Scientist: The target is a zinc finger GRF-type domain-containing protein from Brassica, and the binder is a 70-residue minibinder.

Target sequence: MLQCAADAQYGIPTRCMCGSRIINEVRGKEEYDSLPGKRFFTCKNYEDDGLHFRHLWVFGVQEEIESLTKRVKESEEVILLMAKLNKQIETLEEQVHDLNVKVRVPQKLKKQQ

Starting design: SNNMSPAEWIREQKLELLGILRSNLSDARRTLKATRASTSMSPAHKRAKRRSRRYGMRLMRSFIRQARAL

Structure prediction before any mutation:
């Protein structure tokens, strides 16, 4: 899900804060239609009142890729942490097993004499 | 079922981004086809449009490659 941040002007949201769709807007004449500086992700009902999303296409895409890259790295870190915790659980289970063996093994039998 | 794992969430965001980029690239190709068909555009104007389109499409393809590598 693309992040929505109308007041922060970040990424590529699916909806503006006002609930309207985000469209691809190309500003200017036909000769500029492929230039990244003339293309925007913009609220369909955009007004210049600070309540609607409008963001340069290039920056939106760059920010989305950067955000996803960060999330991939964070996910990898969580996986490594889980592996470490599982190893700790295995160690603790072994310690519990060893303690149970000590309790069950007779430590001393009275012989008499 | 209503909650996504982090991997599933990342995959969905990647697919949405690729969808947007591929749609934009298709749009750029369609616009160039319309420009080529124009009878009112000067040769200098067509060259400028071609240059602008080449740059924009190269950038779109670069982002597609980056997103696919995620």
């Amino acid at each position: 899900m693309l992040q929505c941040a109308a007041d922060a002007q970040y990424g590529i949201p699916t909806r503006c804060m006002c609930g309207s769709r985000i469209i691809n807007e190309v500003r200017g004449k036909e000769e500029y239609d492929s230039l990244p500086g003339k293309r925007f992700f913009t609220c369909k009902n955009y007004e210049d009142d600070g309540l609607h999303f409008r963001h340069l296409w290039v920056f939106g895409v760059q920010e989305e890729i950067e955000s996803l890259t960060k999330r991939v790295k964070e996910s990898e870190e969580v996986i490594l942490l889980m592996a470490k915790l599982n190893k700790q659980i295995e160690t603790l289970e072994e310690q519990v097993h060893d303690l149970n063996v000590k309790v069950r093994v007779p430590q001393k039998l009275k012989k008499q004499q | 079922s209503n909650n996504m794992s982090p991997a599933e969430w990342i995959r969905e965001q990647k697919l949405e981004l690729l969808g947007i980029l591929r749609s934009n690239l298709s749009d750029a190709r369609r616009t160039l086809k319309a420009t080529r068909a124009s009878t009112s555009m000067s040769p200098a104007h067509k060259r400028a449009k071609r240059r602008s389109r080449r740059y924009g499409m190269r950038l779109m393809r670069s982002f597609i490659r980056q997103a696919r590598a995620l």

How does the binder sit?

Colleague: Every structure and outcome here is computed by a prediction model, not measured. Both binder helices lie against the target. Binder Leu21, Met60 and Phe63 gather around target Trp57, while binder Trp9, Ile10 and Leu70 meet the target helix between Leu68 and Val72. Binder Asn24 hydrogen-bonds to target Asn24 and Trp57, and the second helix runs past the target loop from Glu31 to Pro36.

Scientist: What does G56D do in that second helix?

Colleague: It is predicted to be advantageous, and becomes the running best. Glycine has no stable contact, whereas aspartate hydrogen-bonds to the backbone of target Gly37. Binder Ser52 also gains a bond to the target's Leu35 backbone, so the substitution may help anchor the helix along this loop.

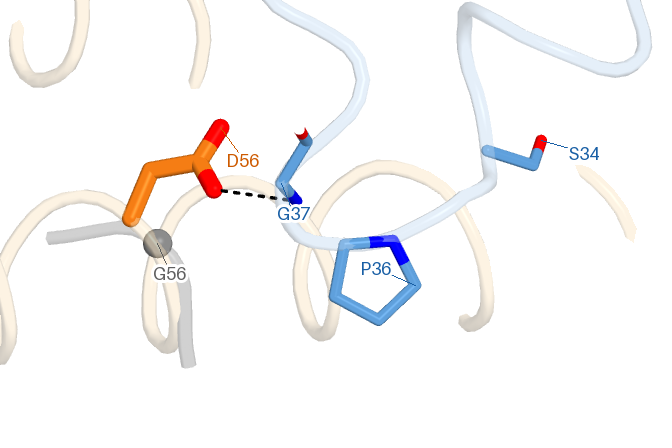
G56D near target Ser34, Pro36 and Gly37, with the old residue gray, the new one orange and the target's residues blue. The close-ups each come from a single predicted structure, whose polar contacts are dashed; some don't hold up in repeat predictions, and the text doesn't count them.

Scientist: And N24W in the first helix, with L70T at the binder's tail?

Colleague: That variant is predicted to bind far worse. Binder Asn24 supplies hydrogen bonds to target Asn24 and Trp57, and binder Leu70 starts out against target Leu68 and Thr69. The variant cannot be placed reliably, so crowding of a polar site and loss of hydrophobic contact are only possible explanations.

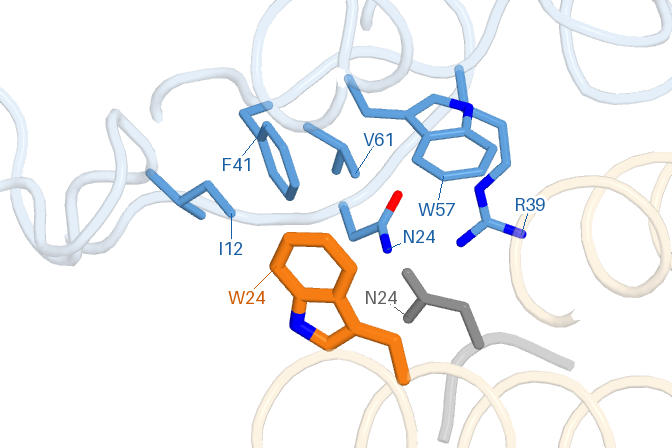
N24W among target Asn24, Arg39, Phe41 and Trp57.

Scientist: What about S52M in the second helix?

Colleague: It is predicted to be tolerated, with no real gain, so serine stays. Serine rests against target Ser34 and Pro36 and bonds to the Leu35 backbone; methionine only grazes target Pro36 and Gly37. New salt bridges from binder Asp27 and Asp56 to target Arg39 may offset the loss.

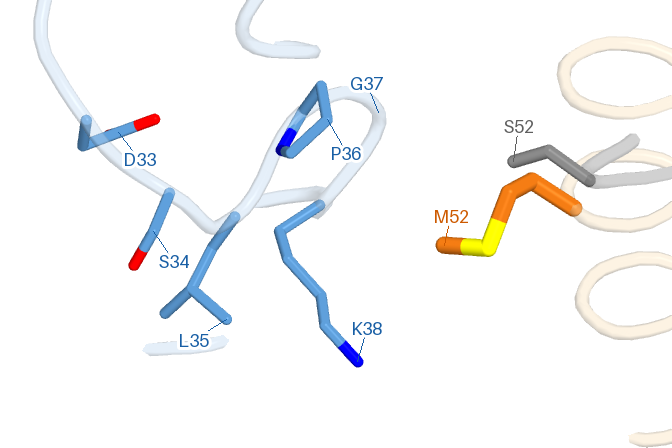
S52M beside target residues Asp33 to Lys38.

Scientist: Suppose each helix changes, with I10Y and K49R?

Colleague: The pair is predicted to be severely damaging. Binder Ile10 lies against target Arg71 and Val72, and binder Lys49 forms a salt bridge with target Asp33. Arginine preserves the charge, while tyrosine adds a ring that may not fit, but there is no trustworthy pose to show this.

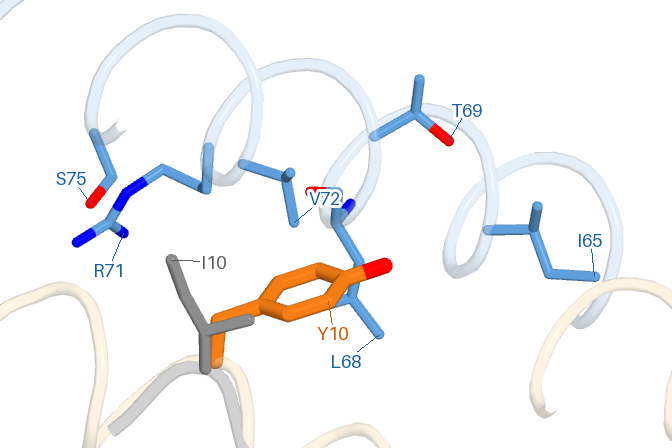
I10Y laid onto the earlier design's pose, near target Leu68, Arg71 and Val72.

Scientist: How about L21E in the first helix and Y55A in the second?

Colleague: Predicted binding is much worse. Binder Leu21 touches target Trp57 and Val61, and binder Tyr55 touches target Pro36. The new arrangement is uncertain. Burying a charge against hydrophobic residues is usually costly, though removing the tyrosine ring could also contribute.

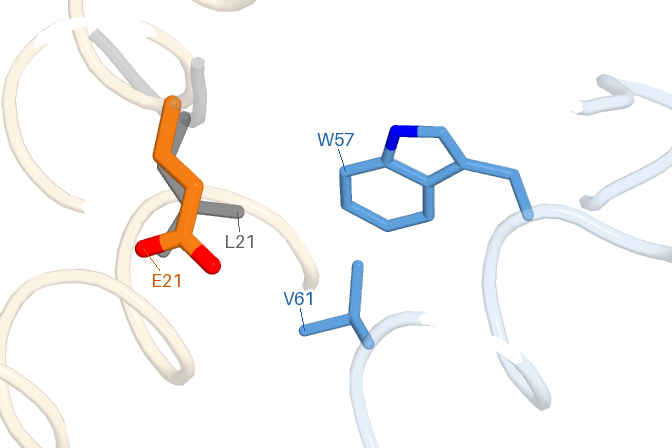
L21E laid onto the earlier design's pose, beside target Trp57 and Val61.

Scientist: What happens with W9Q and Q13W, a turn apart in the first helix?

Colleague: They are predicted to be tolerated, leaving the running best unchanged. Binder Gln9 loses tryptophan's contact with target Arg71. At position 13, glutamine touches target Leu68, while tryptophan also reaches target Leu2, Cys4 and Arg71. The relocated ring may make up for the one removed.

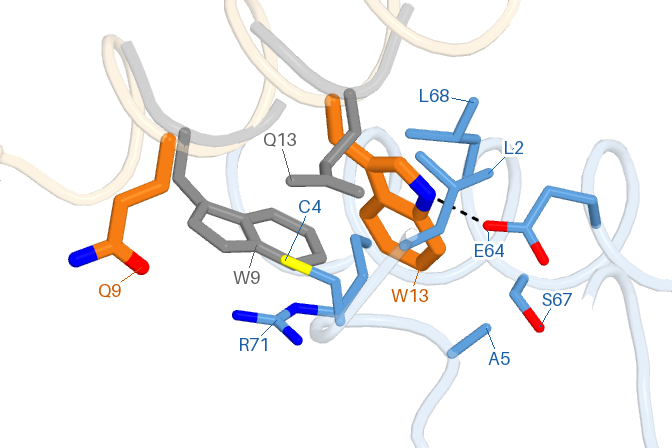
Q13W and W9Q with target Leu2, Cys4, Leu68 and Arg71.

Scientist: And K14W with I20L in the same helix?

Colleague: This variant is predicted to bind worse. Lysine and tryptophan alike only brush target Leu68. Binder Leu20 keeps isoleucine's contact with target Phe41 and adds target Leu2 and Ile12, so the contacts do not explain the decline.

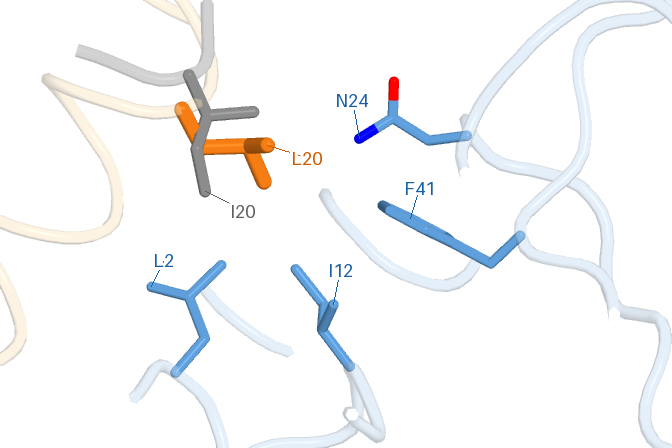
I20L among target Leu2, Ile12 and Phe41.

Scientist: Farther along that helix, what does D27W do?

Colleague: It is predicted to be damaging. Tryptophan leans on target Arg39, which aspartate scarcely reaches in the running best. However, binder Asn24 loses its hydrogen bonds to target Asn24 and Trp57, suggesting that the bulky ring unsettles the neighboring polar site.

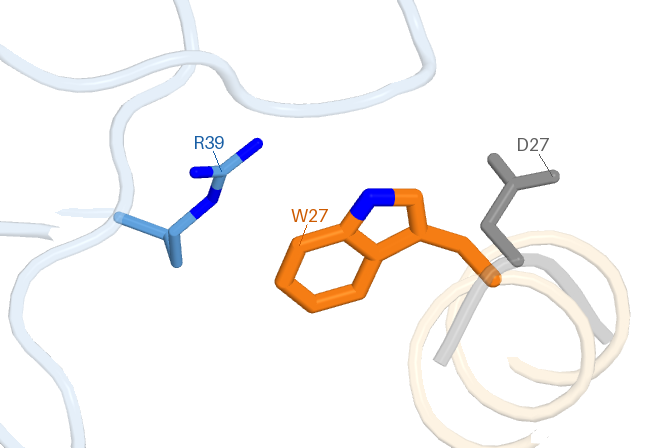
D27W beside target Arg39.

Scientist: What about K49R alone?

Colleague: Predicted binding is about the same, and lysine is kept. Either positive side chain forms the salt bridge with target Asp33. This points to I10Y, alone or in combination, as the trouble in the earlier pair.

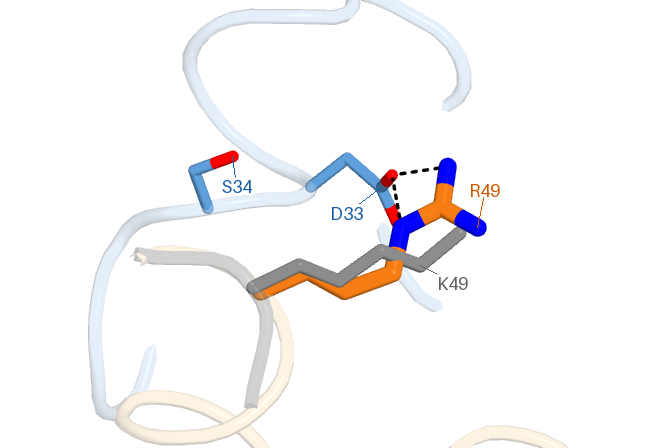
K49R near target Asp33 and Ser34.

Scientist: How do W9E in the first helix and R53I in the second fare?

Colleague: The variant is predicted to bind far better and becomes the running best, retaining G56D. Where tryptophan rests against target Arg71, glutamate forms a salt bridge. Isoleucine gives up arginine's salt bridge and backbone hydrogen bond with target Asp33, and only skims target Gly37.

The pose also shifts. Binder Gln13 now hydrogen-bonds to target Glu64 and Arg71, and binder Asp27 pairs with target Arg39, although some packing on target Phe41 and Trp57 is lost. Better charge matching is a plausible reason, but neither substitution can take the credit alone.

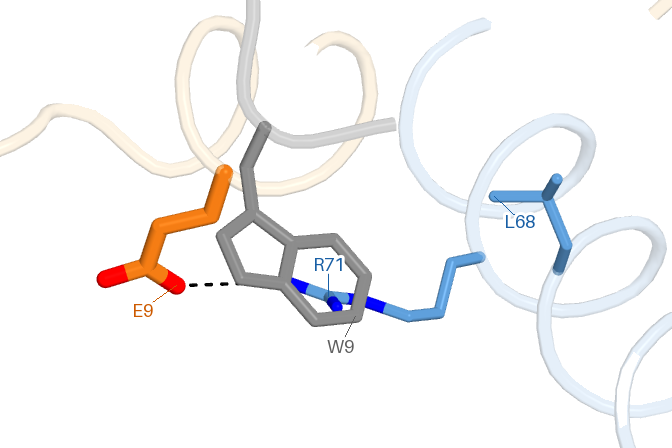
W9E near target Leu68 and Arg71.

Scientist: From there, what does F63Y do in the second helix?

Colleague: It is predicted to be tolerated, but is not carried forward. Phenylalanine contacts target Trp57, Val58, Val61, Gln62 and Ile65. Tyrosine keeps target Trp57 and Val61 and hydrogen-bonds to Gln62, apparently an even trade of packing for a polar contact.

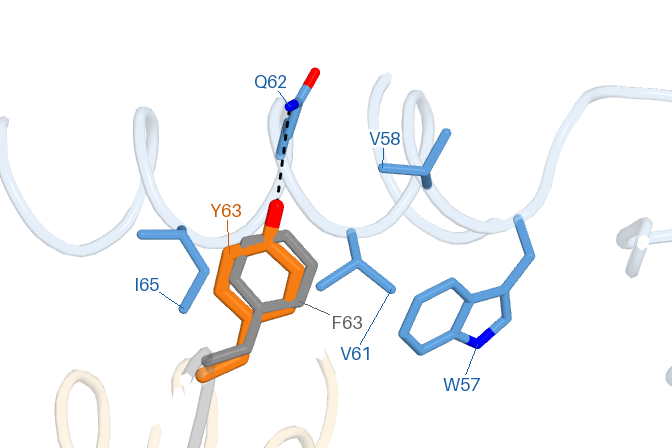
F63Y among target Trp57, Val58, Val61, Gln62 and Ile65.

Scientist: And I53V in that helix?

Colleague: The prediction is essentially unchanged, so isoleucine stays. Both side chains make only glancing contact with target Gly37, which may be why trimming a carbon matters little.

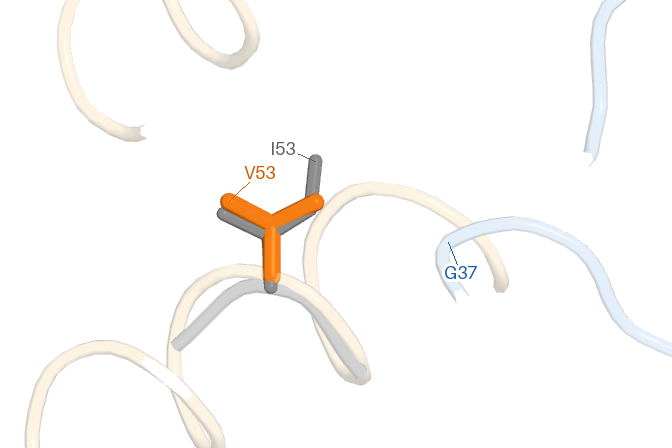
I53V beside target Gly37.

Scientist: What about E9D together with S52L?

Colleague: Together they are predicted to be damaging. Aspartate keeps the salt bridge with target Arg71. Serine, in this pose, bonds to the target's Pro36 backbone and touches Gly37, whereas leucine finds no lasting partner. The bridge from binder Asp27 to target Arg39 also goes. Since methionine is tolerated at position 52 in the earlier pose, losing the hydroxyl may not be the whole explanation.

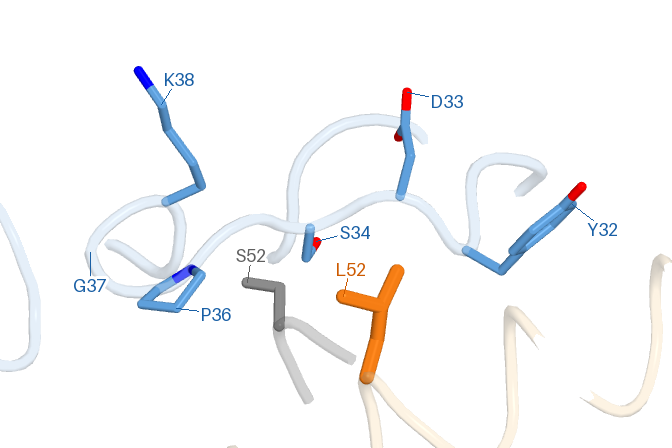
S52L near target Ser34, Pro36 and Gly37.

Scientist: Suppose the first helix takes Q13R and E16R?

Colleague: That variant is predicted to bind worse. Binder Arg13 trades glutamine's hydrogen bonds with target Glu64 and Arg71 for a salt bridge to Glu64 and a bond to Ser67. Binder position 16 leaves target Leu2 and bonds to the backbone of target Ile12 and Pro13. Meanwhile, binder Asn24 loses its hold on target Trp57, which may outweigh the new contacts.

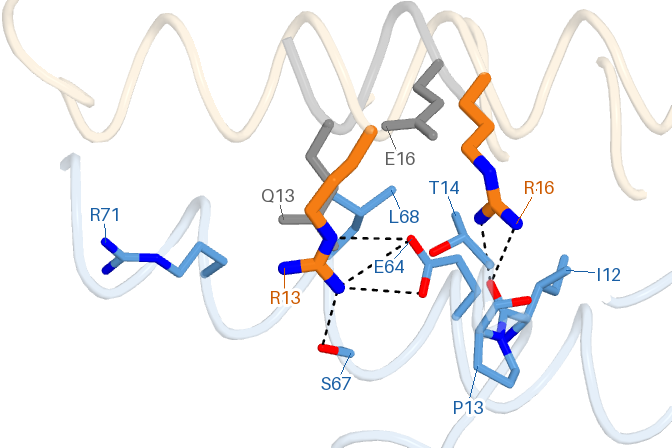
Q13R and E16R with target Ile12, Pro13, Glu64, Ser67 and Arg71.

Scientist: And Q13R with M60S in the second helix?

Colleague: The predicted damage is large. Binder Arg13 again pairs with target Glu64, but sits near the like charge of target Arg71. Methionine lies against target Arg39 and Trp57, while serine hardly reaches Trp57. Repulsion and lost packing could both contribute; neither substitution is seen alone.

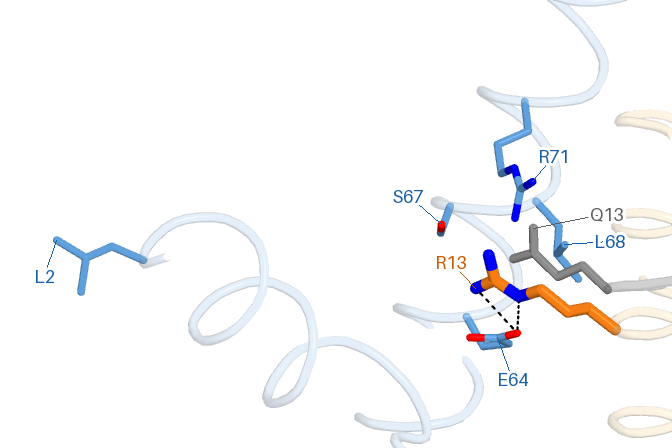
Q13R near target Glu64, Leu68 and Arg71.

Scientist: What about L17P in the first helix with F63L?

Colleague: Binding is predicted to be far worse, with no dependable placement of the binder. Binder Leu17 ordinarily touches target Glu64, and binder Phe63 covers the patch around target Val61. Proline may disrupt the helix, and leucine may cover less of that patch, but their effects cannot be separated.

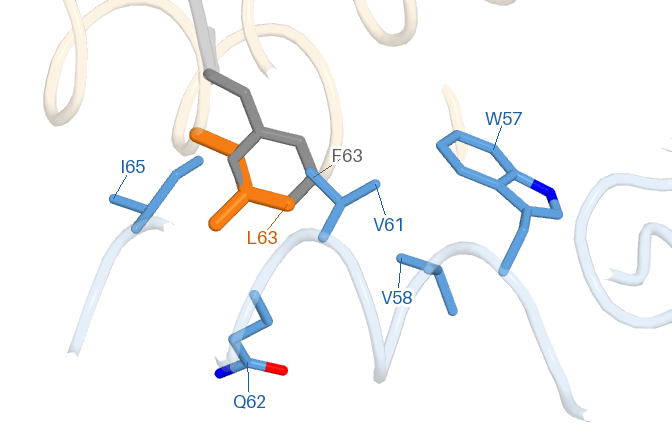
F63L among target Trp57, Val61 and Ile65.

Scientist: What does Q66A do, late in the second helix?

Colleague: It is predicted to be tolerated, and the running best stands. Glutamine only brushes target Ile65 and alanine has no consistent contact, so there seems little to lose.

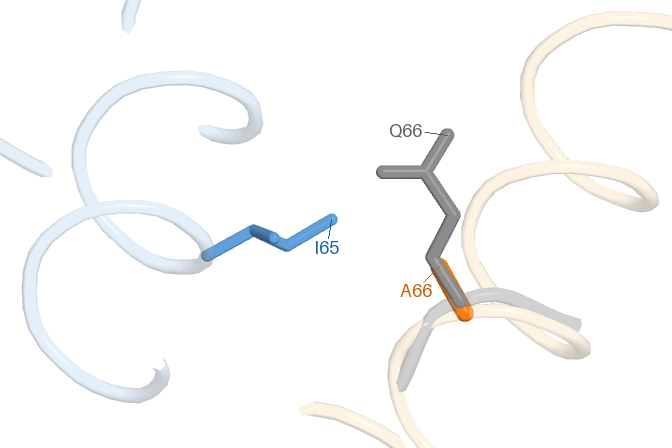
Q66A beside target Ile65.

Scientist: And Q66Y?

Colleague: It too is predicted to be neutral, so glutamine stays. Tyrosine settles against target Ile65 and hydrogen-bonds to target Thr69, yet these added contacts bring no clear benefit.

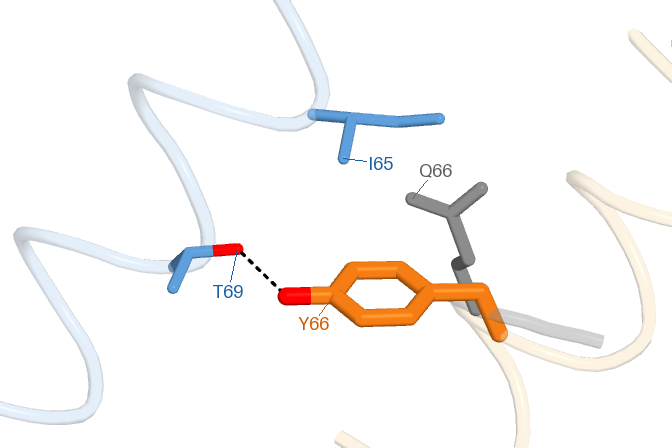
Q66Y near target Ile65 and Thr69.

Scientist: Which design is best overall?

Colleague: The one carrying W9E, R53I and G56D. It is predicted to bind far better than the start, with a confidently modelled interface.

Its sequence is: SNNMSPAEEIREQKLELLGILRSNLSDARRTLKATRASTSMSPAHKRAKRRSIRYDMRLMRSFIRQARAL

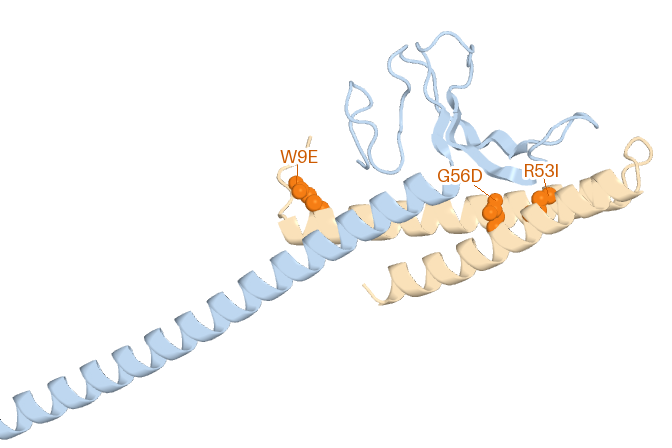
The whole final complex, with the target pale blue, the binder pale orange and the side chains that differ from the start as orange spheres.

Scientist: So what does this target want from a binder?

Colleague: The predictions favor a hydrophobic center, with binder Leu21, Leu59, Met60 and an aromatic ring at position 63 covering the patch around target Trp57 and Val61. Around it they favor matched polar groups: binder Glu9 and Asp27 facing target Arg71 and Arg39, binder Gln13 linking target Glu64 and Arg71, and binder Asn24 bonding to target Asn24 and Trp57. Along the target loop, they favor aspartate over glycine at binder position 56 and accept isoleucine or valine at 53. Binder position 66 is permissive.

They disfavor tryptophan at binder position 27. Paired substitutions also suggest, less certainly, avoiding large rings at 10 and 24, arginine at 13, proline at 17, a charge at 21 and smaller side chains at 60 and 63.